The target is a pyridoxal phosphate homeostasis protein from Desulfovibrionales: MSRAEQLKENYEQVLEELKEACVQARRNPEEVKLVAVSKKHSSKDIEFLAQLGQKDFGENYVQEVLAKQEELKNLSLNWHFIGALQTNKAKYVAGKFSLIHSVDRVKLARELDKQAKKKGVIQEILIQVNLGKEEQKAGVEEEGLFSLVEEVLKLKQLKLKGLMTLPPCWCGEKVRPLFARLRELKEAIEKRFALSLPHLSMGMTQDFKEAISEGATLVRIGTRIFGPRI

The starting design is a 77-residue minibinder: SYREKLAEMAKLVKKYLGPKDERLRRRFQRIRRYDLENGPKGMDAAILRFLFAIQQKFPDDEEMQYLLDRIMLILYA

The site spans a helical stretch of the target from Gln63 to Glu71, together with Lys40, Ser43, Tyr61 and a patch around Asn88 and Tyr92. The binder meets it with helices 3 and 4. All structures and binding effects described here are computed, not measured.

The first design, L48D/R49L, alters helix 3. Binder Leu48 rests on target Leu66 and Ala67, while Arg49 touches Ala67, hydrogen-bonds to Ser43 and forms a salt bridge with Glu71. Frankly, the mutant looks like a large step backward in predicted binding. No reliable pose emerges. Burying a carboxylate is a likely cost, though either mutation could be responsible.

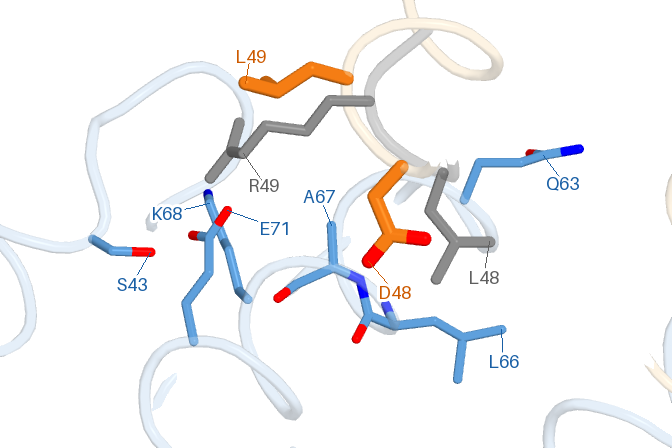
L48D/R49L laid onto the earlier pose, with old side chains gray, new ones orange and target residues, including Leu66, Ala67 and Glu71, blue. The close-ups each come from a single predicted structure, whose polar contacts are dashed; the text counts only contacts that most of the models share.

L51E/F52M replaces binder Leu51, which lies against target Gln63, and Phe52, which lies against Tyr61 and Glu64. The computed verdict is sharply reduced binding. The binder has no dependable placement, perhaps because aromatic packing is lost and an acid arrives near target Glu64.

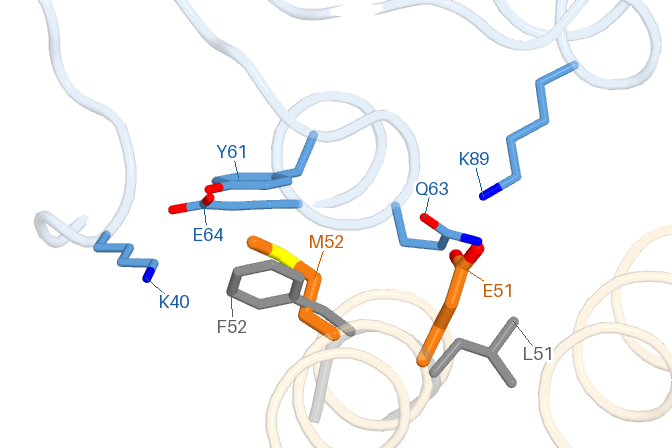
L51E/F52M on the earlier pose, with target Tyr61, Gln63 and Glu64.

R49K/D69I shortens the binder's partner for target Glu71 and replaces Asp69, which hydrogen-bonds to target Asn88. Modeling suggests that the binder loses much of its affinity. The new contacts are uncertain, but isoleucine's side chain cannot hydrogen-bond, and lysine may not reproduce arginine's geometry.

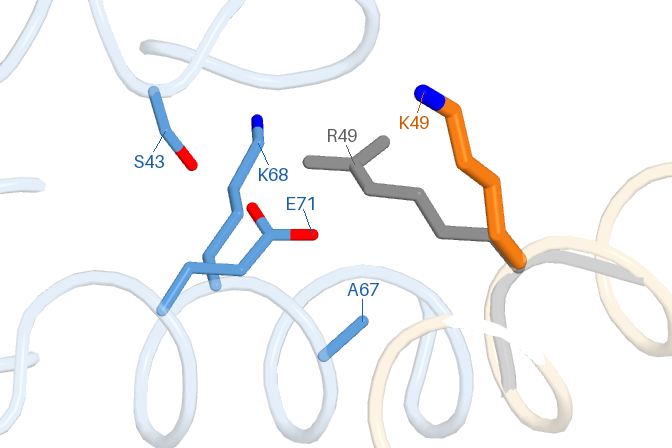
R49K on the earlier pose, with target Ser43, Ala67 and Glu71.

A45L enlarges binder Ala45, which nestles against target Ala67, Glu70 and Glu71. Its predicted effect on binding is a steep reduction. No convincing complex forms, suggesting that leucine does not fit where the helices approach closely.

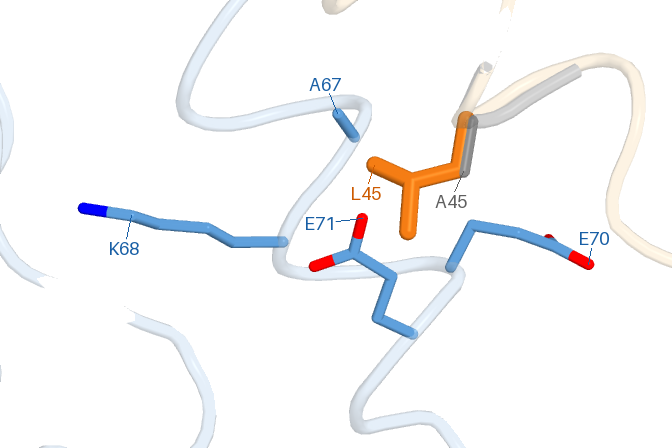
A45L on the earlier pose, with target Ala67, Glu70 and Glu71.

F52Y/Y76I changes two binder aromatics: Phe52, against target Tyr61 and Glu64, and Tyr76, against target Tyr92. For this variant, predicted affinity falls far below that of the running best. The pose is unresolved. The added hydroxyl may be hard to accommodate, and the lost ring may also matter.

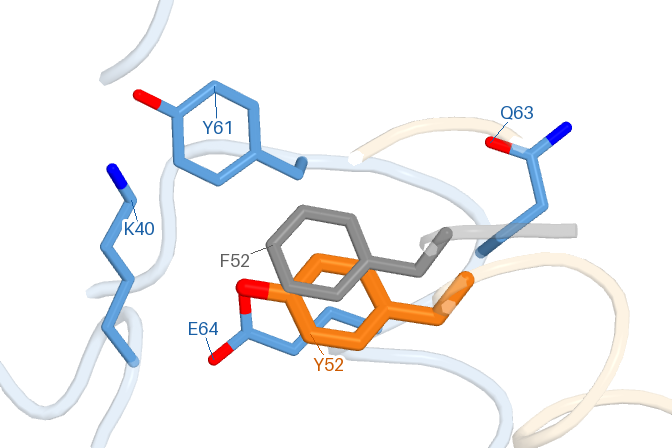
F52Y with target Lys40, Tyr61 and Glu64.

L51F/Q56E enlarges binder Leu51, beside target Gln63, and puts a charge on Gln56, which hydrogen-bonds to target Lys40. Against the running best, it is predicted to be far worse. No trustworthy pose results, although glutamate could in principle pair with lysine. Crowding by the new ring is one possible cause.

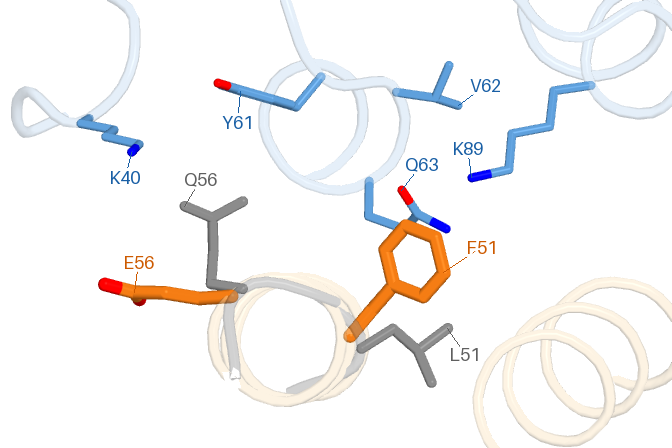
L51F/Q56E on the earlier pose, with target Lys40, Tyr61 and Gln63.

A45G removes the methyl group that binder Ala45 sets against target Ala67, Glu70 and Glu71. In the model, the mutant looks like a major step backward. The binder finds no settled position, plausibly because glycine sacrifices both packing and helix stability. With leucine also disfavored, the size tolerance here seems narrow.

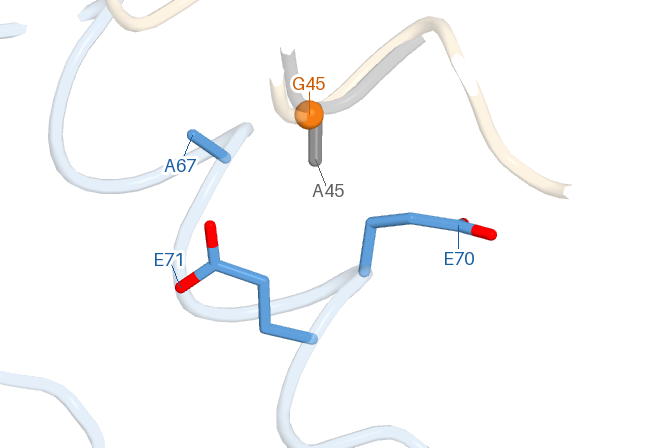
A45G on the earlier pose, with target Ala67, Glu70 and Glu71.

L73E changes binder Leu73, a helix 4 residue that only grazes target Lys91 and Tyr92. The predicted verdict is improved binding, and this design replaces the start as the running best. Glu73 makes equally slight contact, so packing does not explain the gain. Longer-range attraction to Lys91, or a better match to solvent, may contribute.

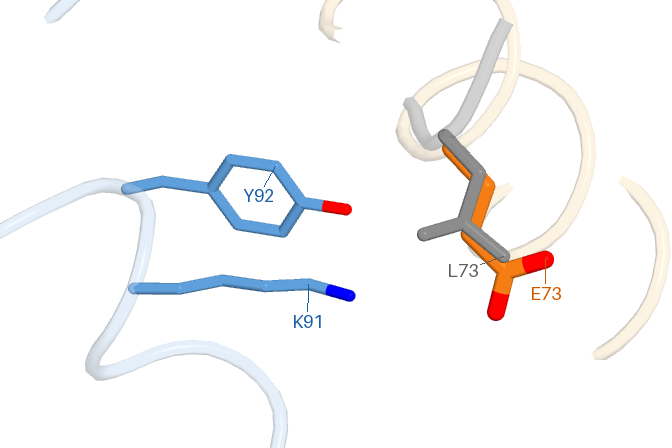
L73E with target Lys91 and Tyr92.

R49Q/E73P replaces binder Arg49, the partner of target Ser43, Ala67 and Glu71, along with the peripheral Glu73. Modeling suggests a heavy loss of affinity. No reliable complex is found. Proline probably disrupts helix 4, though its effect cannot be separated from that of the glutamine.

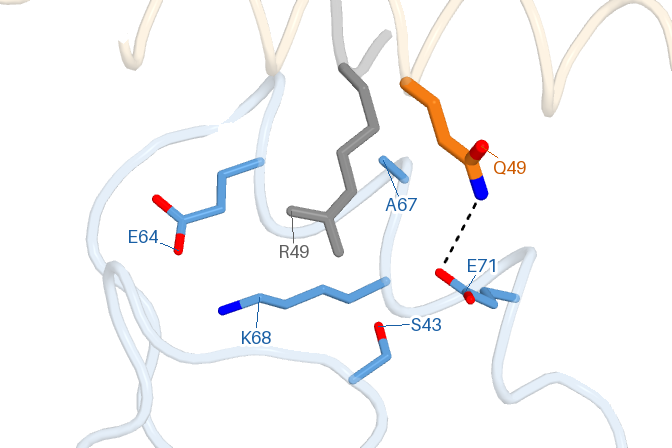
R49Q with target Ser43, Ala67 and Glu71.

M72V/E73Q shortens binder Met72, which leans on target Tyr92, and neutralizes Glu73 near target Lys91. What this variant does to computed binding is reduce it severely. Its placement is uncertain. Valine may fall short of Tyr92 and is a poorer helix former, while glutamine would forfeit any charge attraction to Lys91.

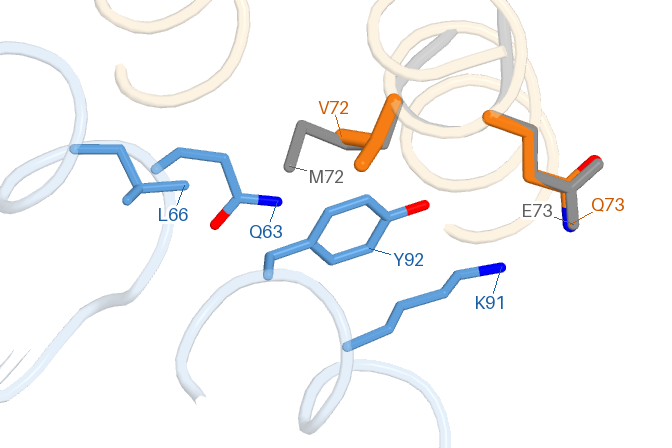
M72V/E73Q on the earlier pose, with target Lys91 and Tyr92.

A45L is now made in the design carrying Glu73, again enlarging the binder alanine that faces target Ala67, Glu70 and Glu71. Predicted affinity falls steeply relative to the running best. Once more there is no credible pose, consistent with a local shortage of space.

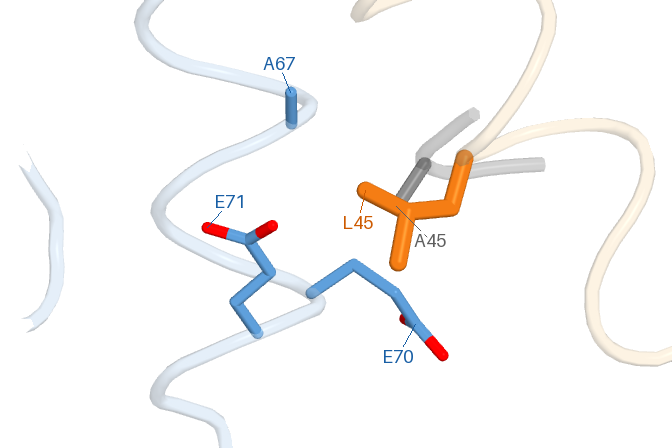
A45L with target Ala67, Glu70 and Glu71.

Y76I, on its own, replaces the binder ring that rests on target Tyr92. Compared with the running best, it is predicted to be worse. Ile76 still touches Tyr92, and binder Asp69 gains a salt bridge to target Lys91 and hydrogen bonding to Tyr92. These apparently do not repay the loss of a broad aromatic surface. The milder decline hints that F52Y added to the damage in F52Y/Y76I, although that design lacks Glu73.

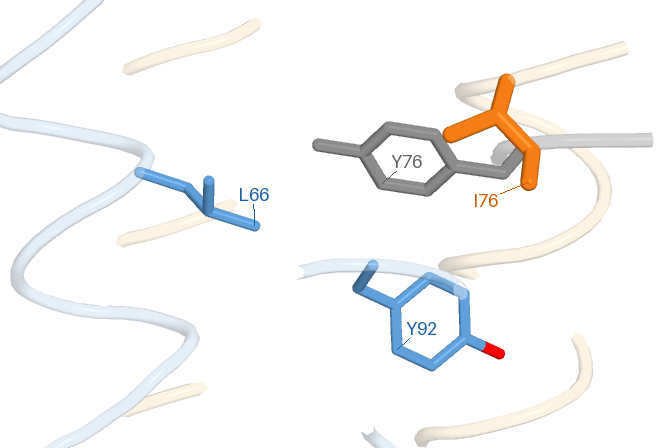
Y76I with target Leu66 and Tyr92.

D44K/R49Y reverses the charge of binder Asp44, which has no persistent target contact, and replaces Arg49, with its links to target Ser43, Ala67 and Glu71. The mutant looks like a large improvement in predicted binding, and both mutations are carried forward. Lys44 lies along target Glu70 and forms a salt bridge with it. Tyr49 covers Ala67 and Glu71 and hydrogen-bonds to the latter. Meanwhile, binder Leu48 reaches target Gln63, and binder Ala45 loses touch with Glu70. Lysine probably suits this acidic stretch better than aspartate, while tyrosine combines packing with a polar bond, but neither can be credited alone.

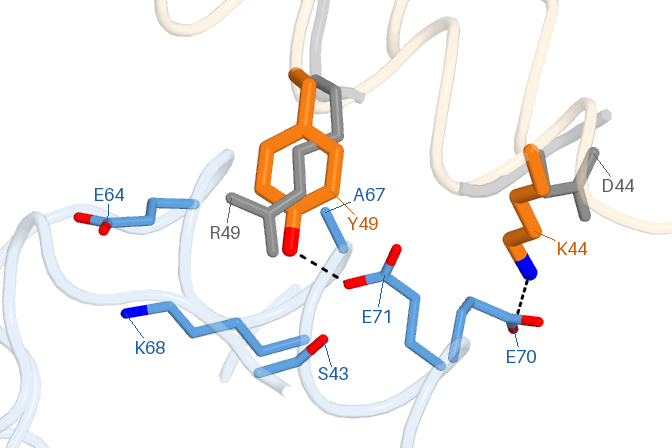
D44K/R49Y with target Ala67, Glu70 and Glu71.

D35F/L68V changes binder Asp35 in helix 2, which makes no lasting contact with the target, and Leu68 in helix 4, which just brushes target Gln63. The computed verdict is improved binding, making this the running best. Neither new residue engages the target more than its predecessor, but binder Gln55 now hydrogen-bonds to Gln63, and binder Met72 packs against it. A small adjustment of the helices, due to either mutation or both, may be the reason.

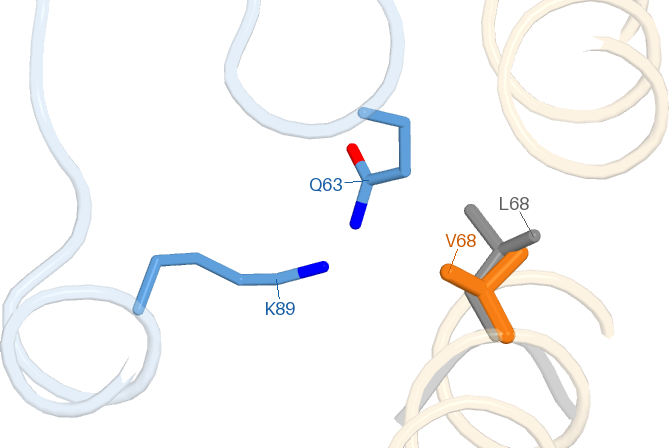
L68V with target Gln63 and Lys89.

L48G/F52Y removes the side chain of binder Leu48, which contacts target Gln63, Leu66 and Ala67, and adds a hydroxyl to Phe52, now against target Lys40, Tyr61 and Glu64. Modeling suggests a drastic loss of affinity, so the running best stands. No well-defined pose remains. Glycine probably leaves a cavity and loosens helix 3, and tyrosine may again fit poorly.

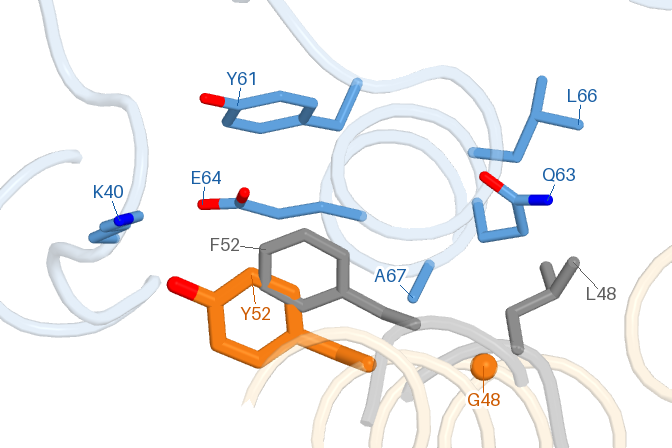
L48G/F52Y with target Tyr61, Glu64, Leu66 and Ala67.

The best design overall carries D35F/D44K/R49Y/L68V/L73E, has a confidently modeled interface and is predicted to bind far better than the start: SYREKLAEMAKLVKKYLGPKDERLRRRFQRIRRYFLENGPKGMKAAILYFLFAIQQKFPDDEEMQYLVDRIMEILYA

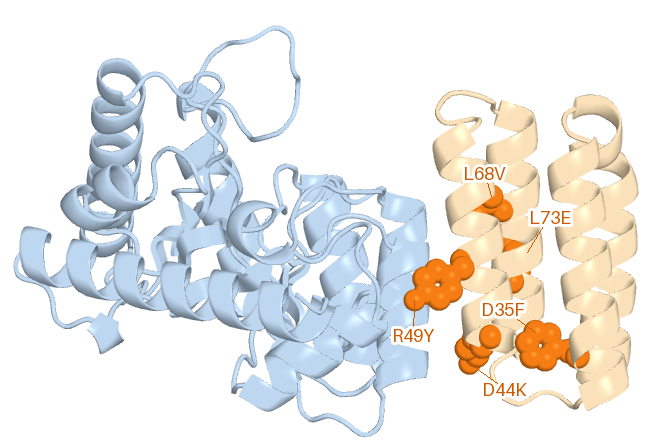
The whole final complex, with the target pale blue, the binder pale orange and side chains that differ from the start as orange spheres.

The predictions favor a binder whose helix 3 fits closely against the target helix. Alanine at binder position 45 suits the tight approach, while Leu48, Leu51 and Phe52 supply nonpolar packing from target Tyr61 to Ala67. Binder Lys44 and Tyr49, as a pair, complement target Glu70 and Glu71, and the amides of binder Gln55 and Gln56 hydrogen-bond to target Gln63 and Lys40.

On helix 4, the favored design sets the long Met72 and aromatic Tyr76 against target Tyr92, with Asp69 bonding to target Asn88. Glutamate is preferred to leucine at binder position 73, and Phe35 with Val68 appears to help indirectly.

The predictions argue most directly against leucine or glycine at binder position 45 and isoleucine at 76. Less directly, since the evidence comes from paired mutations, they discourage acids at 48 and 51, replacement of Phe52, and glycine or proline within the contacting helices.